# Designing an antibody Fv against a putative transcriptional regulator

The target, a putative transcriptional regulator: MNNTIREIIKNKNLKTIEVIRKVGVAKSYFYDVMNGASIPSLQIARRISDELEVPLDELFPEETFETRN

The starting Fv, numbered sequentially along each chain: VH: QVQLVQSGAEVKKPGSSVKVSCKASGGKFNRQSISWVRQAPGQGLEWMGGIFTIFSTTNYAQKFQGRVTITADESTSTAYMELSSLRSEDTAVYYCARGGMVISLERDTMSYVRYIWGQGTTVTVSS VL: QSALTQPASVSASPGQSITISCTGTSSDIGGHKSVSWYQQHPGKAPKLLIFDVNQRLSGVSHRFSGSKSGNTASLTISGLQAEDEADYYCSSSKSDNQSVFGTGTKVTVL

The predicted pose of the binder on its target:
């Protein structure tokens, strides 16, 4: 899953370990998400958005669409 | 509406290179993931690699590592795939495809899909 | 980078139902891995039908449904129609964020 997490952490001069602790997920899981190897739940994606102070659509900037129910 | 328009058919000799273009129209290019998939005559779909355009981050299938180069030009909204050291086995239709995010509030999920495809570019490698 | 295994062909008469299997491993199909299905008519680009195992893309007929059990995903086409005659491919991402496609299934409407 393509995302901007690594770049935002770098650009804001944050420590990845501290971001992981505040988001509250396993370290390996966070790296999997950041590297695009895992797709997070929406709840986890929002926690990352909140901690990085970046809107969700900037973290996962690809075009979104809804499916009909 | 977003569309992907690819460059025209090419005939190449073994040992040469080909560079296929994929122009995105209708939409914002700088936040896109563009994948390249090929299909040899009578064969299935084979993923070659992709690029995330905002950081020009690339991933390549191991089979093509060292022979494929994927790039993007934001100013023209165009992605490129270059395949070098061509062989007859590289004769195929080459597709670009754009990925997108699907969000379900009800299921609390996110998913990644490839929902927009270019028309394909036929590359023929012959002596 | 092994392809996912699909039957080479499946055929049935109009109105019947067919099921196309897509078999891989725990690293590409099993568990919570996302699986997508594409339809391809001759001379045309692939078209997304089903994503995330069983979610239909908007505008896709409810005759198409998806499921997964263990390391095998399935696409079912009910009420088979002539326009369903096409090649069908499953796809998944590997754990290292690489994509893999199935071997493809030609559906013939008799």
């Amino acid at each position: 899953m393509n995302n901007t997490i690594r770049e935002i952490i770098k650009n804001k001069n944050l420590k990845t370990i501290e971001v992981i602790r505040k988001v509250g997920v396993a370290k390996s899981y966070f790296y999997d998400v950041m590297n695009g190897a895992s797709i997070p739940s929406l709840q986890i994606a929002r926690r990352i958005s909140d901690e990085l102070e970046v809107p969700l659509d900037e973290l996962f900037p690809e075009e979104t669409f809804e499916t009909r129910n | 509406q977003v569309q992907l328009v690819q460059s025209g058919a090419e005939v190449k000799k073994p040992g040469s290179s080909v560079k296929v273009s994929c122009k995105a129209s209708g939409g914002k290019f700088n936040r896109q993931s563009i994948s390249w998939v090929r299909q040899a005559p009578g064969q299935g779909l084979e993923w070659m690699g992709g690029i995330f355009t905002i950081f020009s981050t690339t991933n390549y299938a191991q089979k093509f590592q060292g022979r494929v180069t994927i790039t993007a030009d934001e100013s023209t909204s165009t992605a490129y795939m270059e395949l070098s050291s061509l062989r007859s086995e590289d004769t195929a239709v080459y597709y670009c495809a754009r990925g997108g995010m699907v969000i379900s509030l009800e299921r609390d999920t996110m998913s990644y899909v490839r929902y927009i495809w270019g028309q394909g570019t036929t590359v023929t490698v012959s002596s | 980078q092994s392809a996912l295994t699909q039957p080479a062909s499946v055929s049935a008469s109009p109105g019947q139902s067919i099921t196309i299997s897509c078999t891989g491993t725990s690293s590409d199909i099993g568990g919570h891995k996302s699986v997508s299905w594409y339809q391809q008519h001759p001379g045309k680009a692939p078209k997304l039908l089903i994503f995330d195992v069983n979610q239909r893309l908007s505008g896709v007929s409810h005759r198409f449904s998806g499921s997964k059990s263990g390391n095998t995903a399935s696409l079912t086409i009910s009420g088979l129609q002539a326009e369903d005659e096409a090649d069908y491919y499953c796809s998944s991402s590997k754990s290292d964020n690489q994509s893999v496609f199935g071997t493809g299934t030609k559906v013939t409407v008799l």

Every structure and binding effect here is computed, not measured.

## CDR-H3 and the target's C-terminal stretch

Q: Heavy-chain G100 grazes target E62 and E63, and S104 grazes target L42. Heavy-chain M101 rests against target M1, F60 and T64, pairing backbones with E63 and F65. Do G100→A, M101→L and S104→N together increase predicted binding, decrease it or leave it unchanged?

A: They increase it, and this design becomes the template for further mutations. Heavy-chain A100 meets target F65, and L101 keeps the backbone pairing. Heavy-chain N104 reaches target T67, whose backbone now bonds to heavy-chain L105. A longer hold on the target's tail may explain the gain, though no single mutation can be credited.

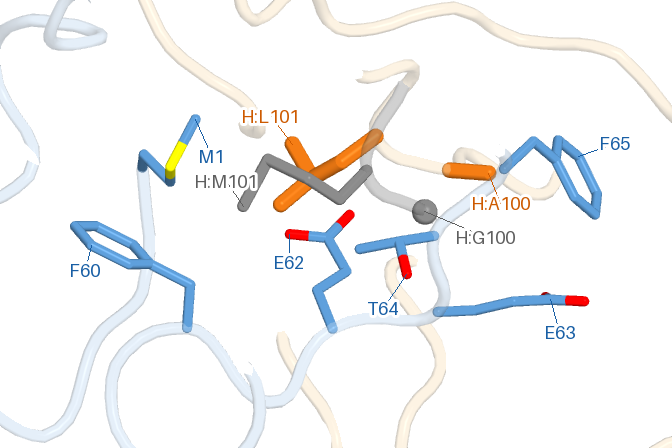
Heavy-chain M101→L and G100→A near target M1, F60 and E62 to F65, with old side chains gray, new ones orange and target residues blue. In every panel, a dashed line is a polar contact in that particular model; the text goes by what most predictions agree on, which may be fewer bonds.

Q: Heavy-chain L101 contacts target M1, E62 and T64, while light-chain S95 and N97 only brush the target. What is the outcome of L101→H, S95→R and N97→G?

A: A large predicted reduction. Heavy-chain H101 keeps those contacts and adds target F60, and both light-chain positions stay marginal, so the contacts do not explain the loss.

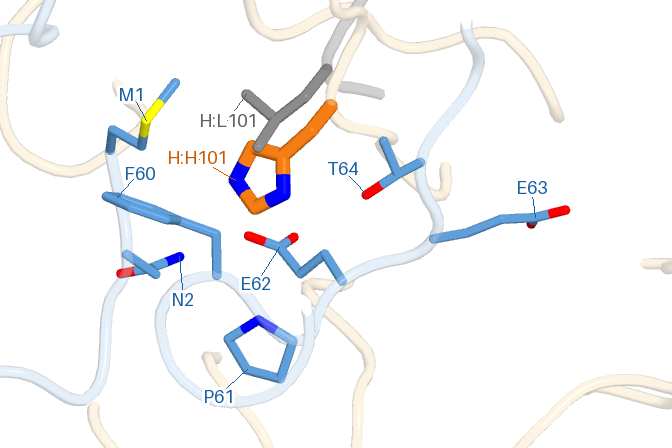
Heavy-chain L101→H among target M1, F60, E62 and T64.

## CDR-H2 and the target's N-terminus

Q: Heavy-chain F52 lies against target N2, P61 and E62; light-chain K33 has no lasting contact. With F52→I and K33→G, is binding tightened or loosened?

A: Loosened, the prediction suggests. Heavy-chain I52 loses target E62, and light-chain G33 remains uninvolved. The aromatic ring probably covers this patch better.

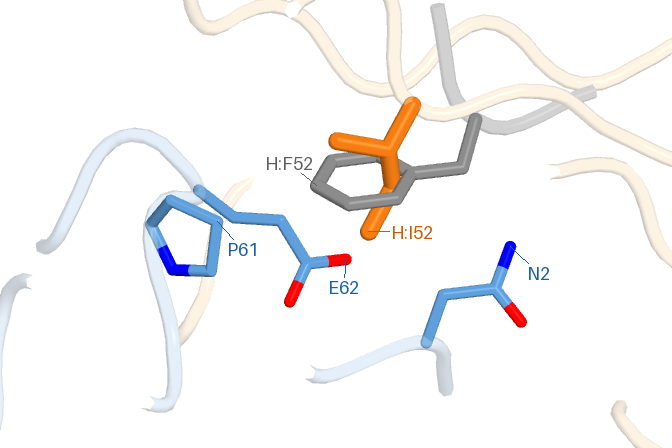
Heavy-chain F52→I beside target N2, P61 and E62.

Q: Near heavy-chain F52 and its patch, F55 touches target T4, while heavy-chain V113 has no steady partner. How would you classify binding after F52→M, F55→Y and V113→G?

A: Sharply decreased, as computed. Heavy-chain Y55 hydrogen-bonds to target E58, but M52 trades target E62 for N3, and contacts elsewhere with target P61, R68 and N69 disappear. The binder may sit differently, at a cost the new bond cannot repay.

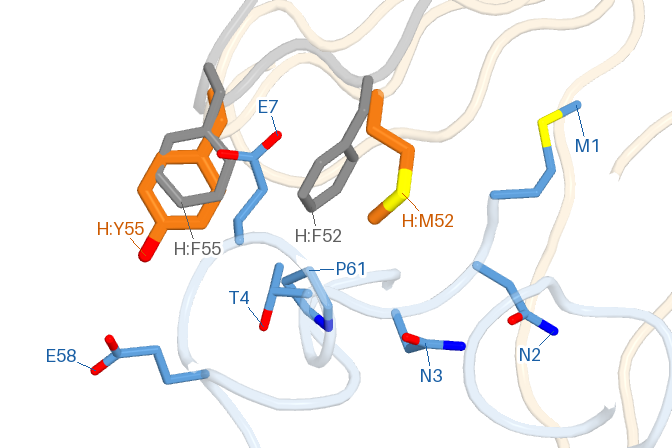
Heavy-chain F52→M and F55→Y near target N2, T4, E58 and P61, with the old binder overlaid on the new pose.

Q: Heavy-chain F55 touches target T4, heavy-chain L101 contacts target M1, E62 and T64, and light-chain S95 skims target A37. What follows from F55→S, L101→Y and S95→R?

A: A large reduction in modelled binding, despite a salt bridge from light-chain R95 to target D32. Heavy-chain S55 loses contact, and Y101 leaves target M1 while bonding to the N2 backbone. Tyrosine may fit this site less comfortably than leucine.

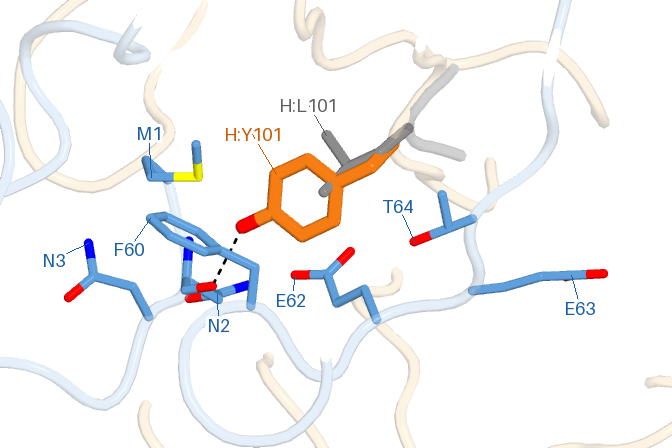
Heavy-chain L101→Y among target M1, N2, F60 and E62.

Q: Heavy-chain F52 and Y112 both touch target E62, and heavy-chain V102 touches target F65. Do F52→I, V102→A and Y112→K tighten or loosen binding?

A: They are predicted to loosen it. Heavy-chain K112 forms a salt bridge with target E62, but I52 again loses that residue, and hydrogen bonds to the target backbone at P61 and T67 vanish. Pairing charges apparently cannot compensate.

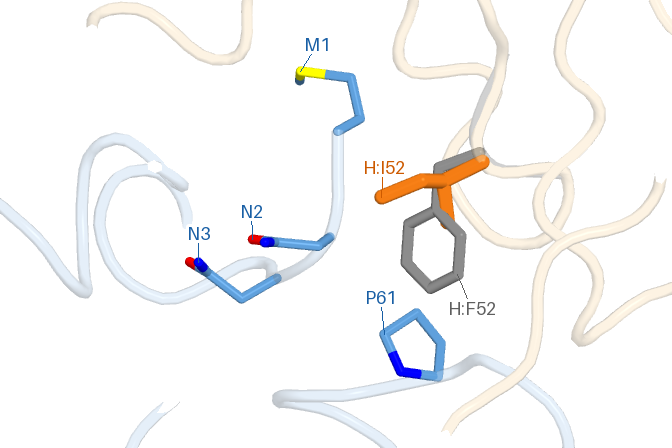
Heavy-chain F52→I near target M1, N2 and P61, with the old binder overlaid on the new pose.

Q: Heavy-chain F55→T alone replaces the ring resting on target T4. Is binding increased, decreased or unchanged?

A: Essentially unchanged in the prediction, so the template stays. Threonine merely brushes target E7, suggesting that the T4 contact matters little.

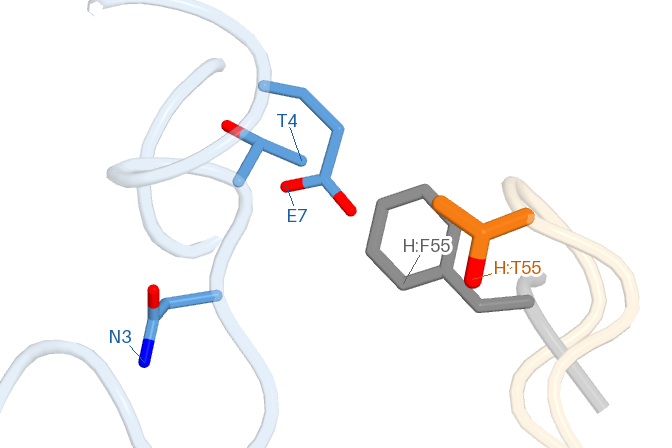
Heavy-chain F55→T near target N3, T4 and E7.

## Around target M1, N2 and E62

Q: Heavy-chain M110 contacts target M1, L42 and F60. Light-chain D96 hydrogen-bonds to target M1 and N2, close to E62. What is the outcome of M110→I with D96→S?

A: A predicted improvement, and both join the template. Heavy-chain I110 exchanges target F60 for I39, while light-chain S96 keeps the bond to target M1. Removing a negative charge beside target E62 plausibly relieves repulsion, although isoleucine may also contribute.

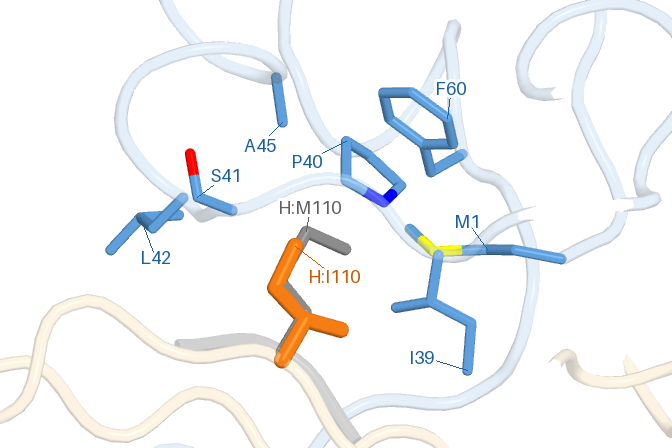
Heavy-chain M110→I among target M1, I39, L42 and F60.

Q: Heavy-chain F55 still leans on target T4. With F55→L, is binding tightened or loosened?

A: Seemingly neither, by computation, and the template stays. Leucine keeps the contact, so this position again looks tolerant.

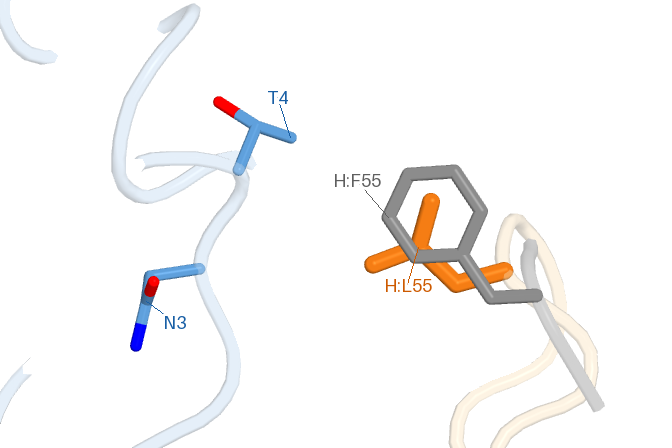
Heavy-chain F55→L beside target N3 and T4.

Q: Heavy-chain F52 covers target N2, P61 and E62, heavy-chain A100 meets target E63 and F65, and light-chain S96 bonds to target M1. How would you classify F52→V, A100→G and S96→A together?

A: Predicted binding is greatly decreased. All three smaller residues make only glancing contact, so lost packing and a lost hydrogen bond probably add up.

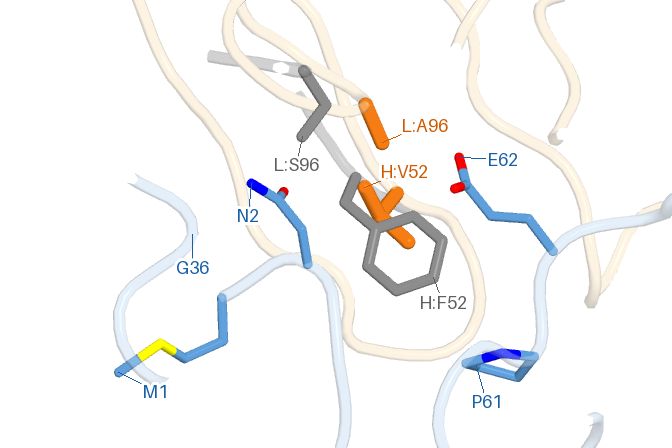
Light-chain S96→A and heavy-chain F52→V near target M1, N2, P61 and E62.

Q: Heavy-chain S33 grazes target N2 and E62, and heavy-chain Y112 grazes target I39 and E62. What comes of S33→R with Y112→S?

A: A large predicted reduction. The complex cannot be modelled reliably, leaving no contacts to explain why.

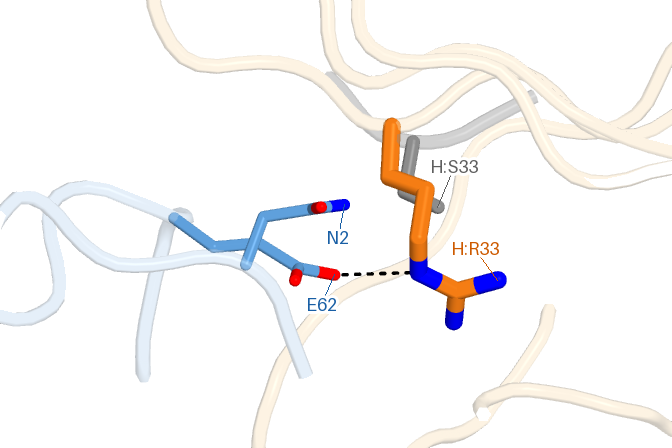
Heavy-chain S33→R with target N2 and E62.

## Along CDR-H3

Q: Heavy-chain N104 touches target T67, heavy-chain D108 bonds to the target backbone at L42 and Q43, and light-chain S96 bonds to target M1. Do N104→Y, D108→E and S96→P tighten or loosen binding?

A: They loosen it, by the look of the model. Heavy-chain Y104 adds target N69, but E108 bonds to target Q43's side chain instead of its backbone, and light-chain P96 loses its hydrogen bond. The shorter aspartate may better suit the start of this target helix.

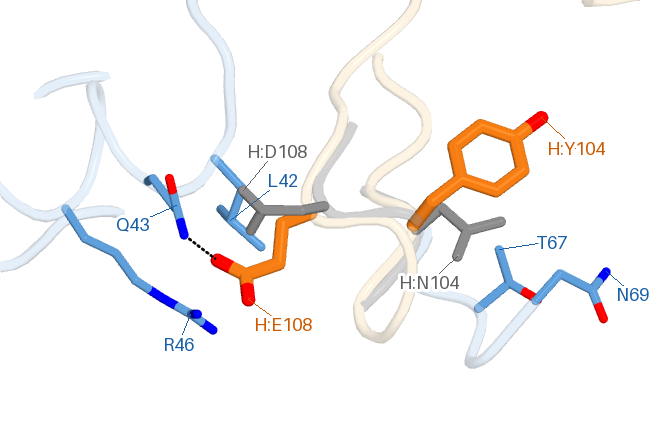
Heavy-chain D108→E and N104→Y near target L42, Q43, T67 and N69.

Q: Heavy-chain L101 contacts target M1, E62 and T64, heavy-chain Y112 skims target I39 and E62, and light-chain S95 meets target A37. With L101→A, Y112→F and S95→I, is binding increased, decreased or unchanged?

A: Greatly decreased in the prediction, with no trustworthy arrangement of the complex. Losing leucine's bulk might leave a gap, but the cause cannot be assigned.

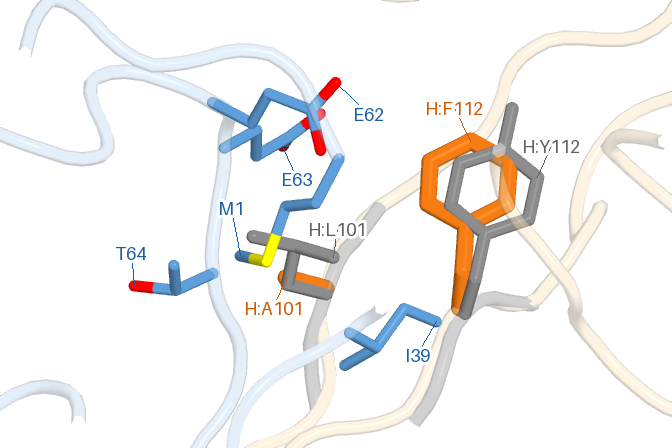
Heavy-chain L101→A and Y112→F with target M1, I39, E62 and T64.

Q: Heavy-chain L105 lies against target E66 and R68 and pairs backbones with T67. What is the outcome of L105→P?

A: An improvement in computed binding, carried into the template. Proline gives up those tail contacts for target L42, and heavy-chain D108 gains another bond to that residue's backbone. Proline restricts backbone motion and may steady the loop against the helix.

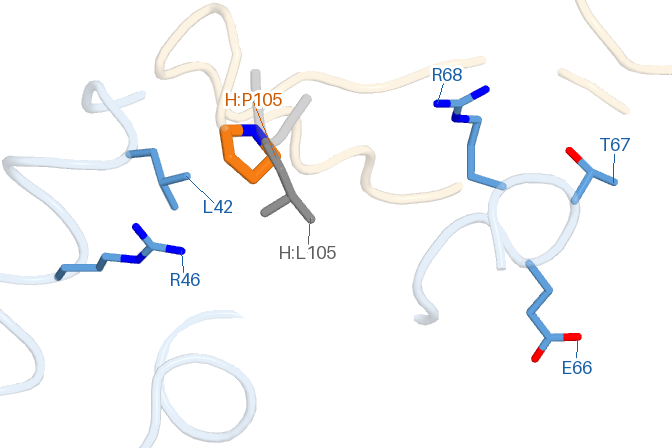
Heavy-chain L105→P near target L42, E66, T67 and R68.

Q: Heavy-chain Y115 rests on target F65. With Y115→D, is binding tightened or loosened?

A: Loosened, as modelled. Aspartate scarcely reaches target F65, and heavy-chain D108 loses its added bond. A short, charged side chain likely makes a poor partner for that ring.

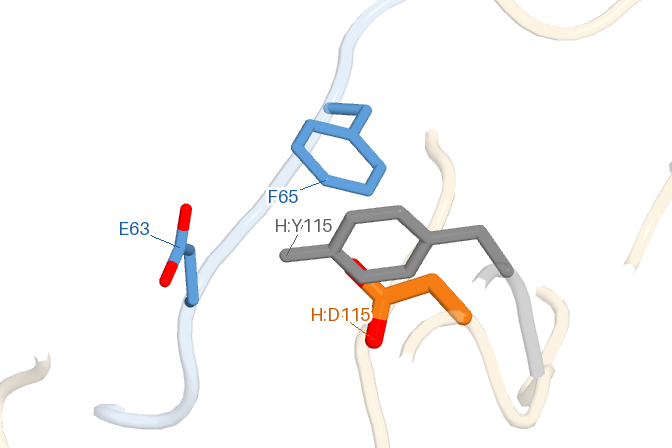
Heavy-chain Y115→D beside target E63 and F65.

Q: Heavy-chain R31 bonds to the target backbone at P61 and E63, heavy-chain L101 touches target F60 and T64, and heavy-chain Y112 touches target I39 and E62. How would you classify R31→D, L101→R and Y112→R together?

A: Predicted binding is sharply decreased. Both new arginines bond to target E62, yet the P61 bond and the packing against T64 and I39 are lost. Burying charges may be costly, and heavy-chain D31 may dislike this acidic stretch.

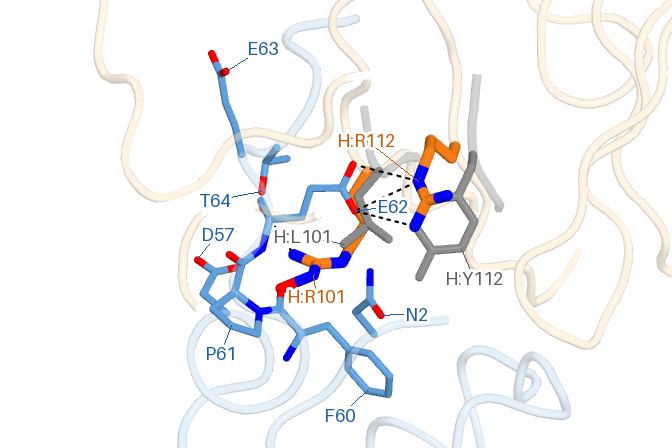
Heavy-chain L101→R and Y112→R near target F60, E62 and T64.

## The rim of the interface

Q: Heavy-chain K28 has no lasting contact, and Q32 just brushes target E63. What follows from K28→T with Q32→Y?

A: No meaningful predicted shift, so the template stays. Neither replacement gains a contact, probably because both are peripheral.

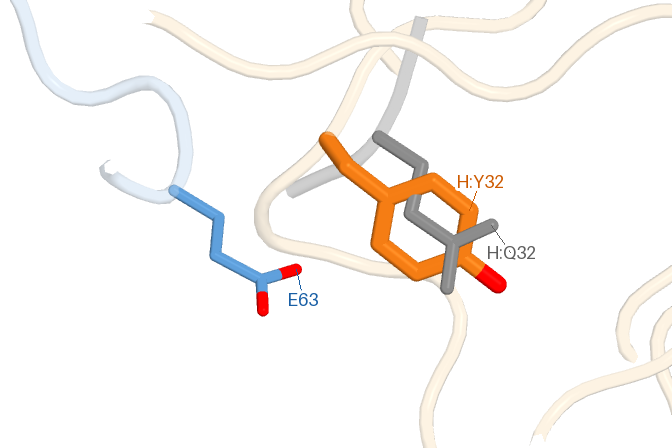
Heavy-chain Q32→Y near target E63.

Q: Heavy-chain S56 has no steady partner, heavy-chain V113 now touches target F65, and light-chain K94 skims target G36 and I39. Do S56→G, V113→I and K94→Y tighten or loosen binding?

A: Seemingly neither, in the model, and none is kept. Heavy-chain I113 retains target F65 and the others remain marginal, which likely explains the indifference.

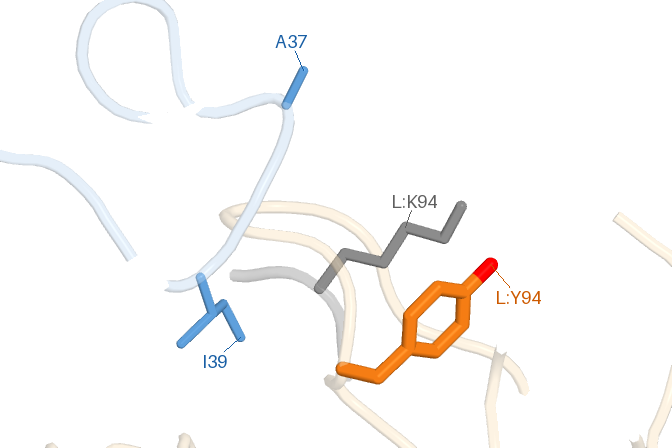
Light-chain K94→Y near target A37 and I39.

## The whole interface

The best design carries heavy-chain G100→A, M101→L, S104→N, L105→P and M110→I, plus light-chain D96→S. It is predicted to bind far better than the starting Fv, with moderate confidence in the modelled interface.

Its sequence: VH: QVQLVQSGAEVKKPGSSVKVSCKASGGKFNRQSISWVRQAPGQGLEWMGGIFTIFSTTNYAQKFQGRVTITADESTSTAYMELSSLRSEDTAVYYCARGALVINPERDTISYVRYIWGQGTTVTVSS VL: QSALTQPASVSASPGQSITISCTGTSSDIGGHKSVSWYQQHPGKAPKLLIFDVNQRLSGVSHRFSGSKSGNTASLTISGLQAEDEADYYCSSSKSSNQSVFGTGTKVTVL

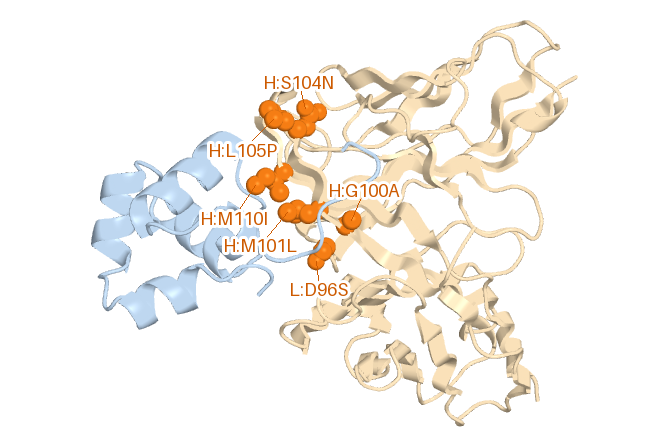
The final complex, with the target pale blue, the binder pale orange and side chains that differ from the start as orange spheres.

The predictions favor a CDR-H3 that pairs backbones with target E63 and F65, with leucine at heavy-chain 101. They favor nonpolar or aromatic cover for two target residues: heavy-chain A100, V102, V113 and Y115 around F65, and heavy-chain I103, P105 and I110 against L42. Of these, only P105 and Y115 are supported by single mutations.

The favored design also keeps aromatic heavy-chain F52 over target P61, short heavy-chain D108 at the start of the helix, and heavy-chain R31 and R98 bonding to target P61 and E63, respectively. Small, neutral light-chain S96 hydrogen-bonds to target N2 and E62. Heavy-chain 55 and the rim tolerate several changes.

The predictions disfavor aspartate at heavy-chain 115 and, with the caution due to combined mutations, replacing heavy-chain F52 or Y112, or making heavy-chain 101 tiny, aromatic or positively charged. Nor do they reward simply adding positive charge opposite the target's acids: every trial that does so fares worse.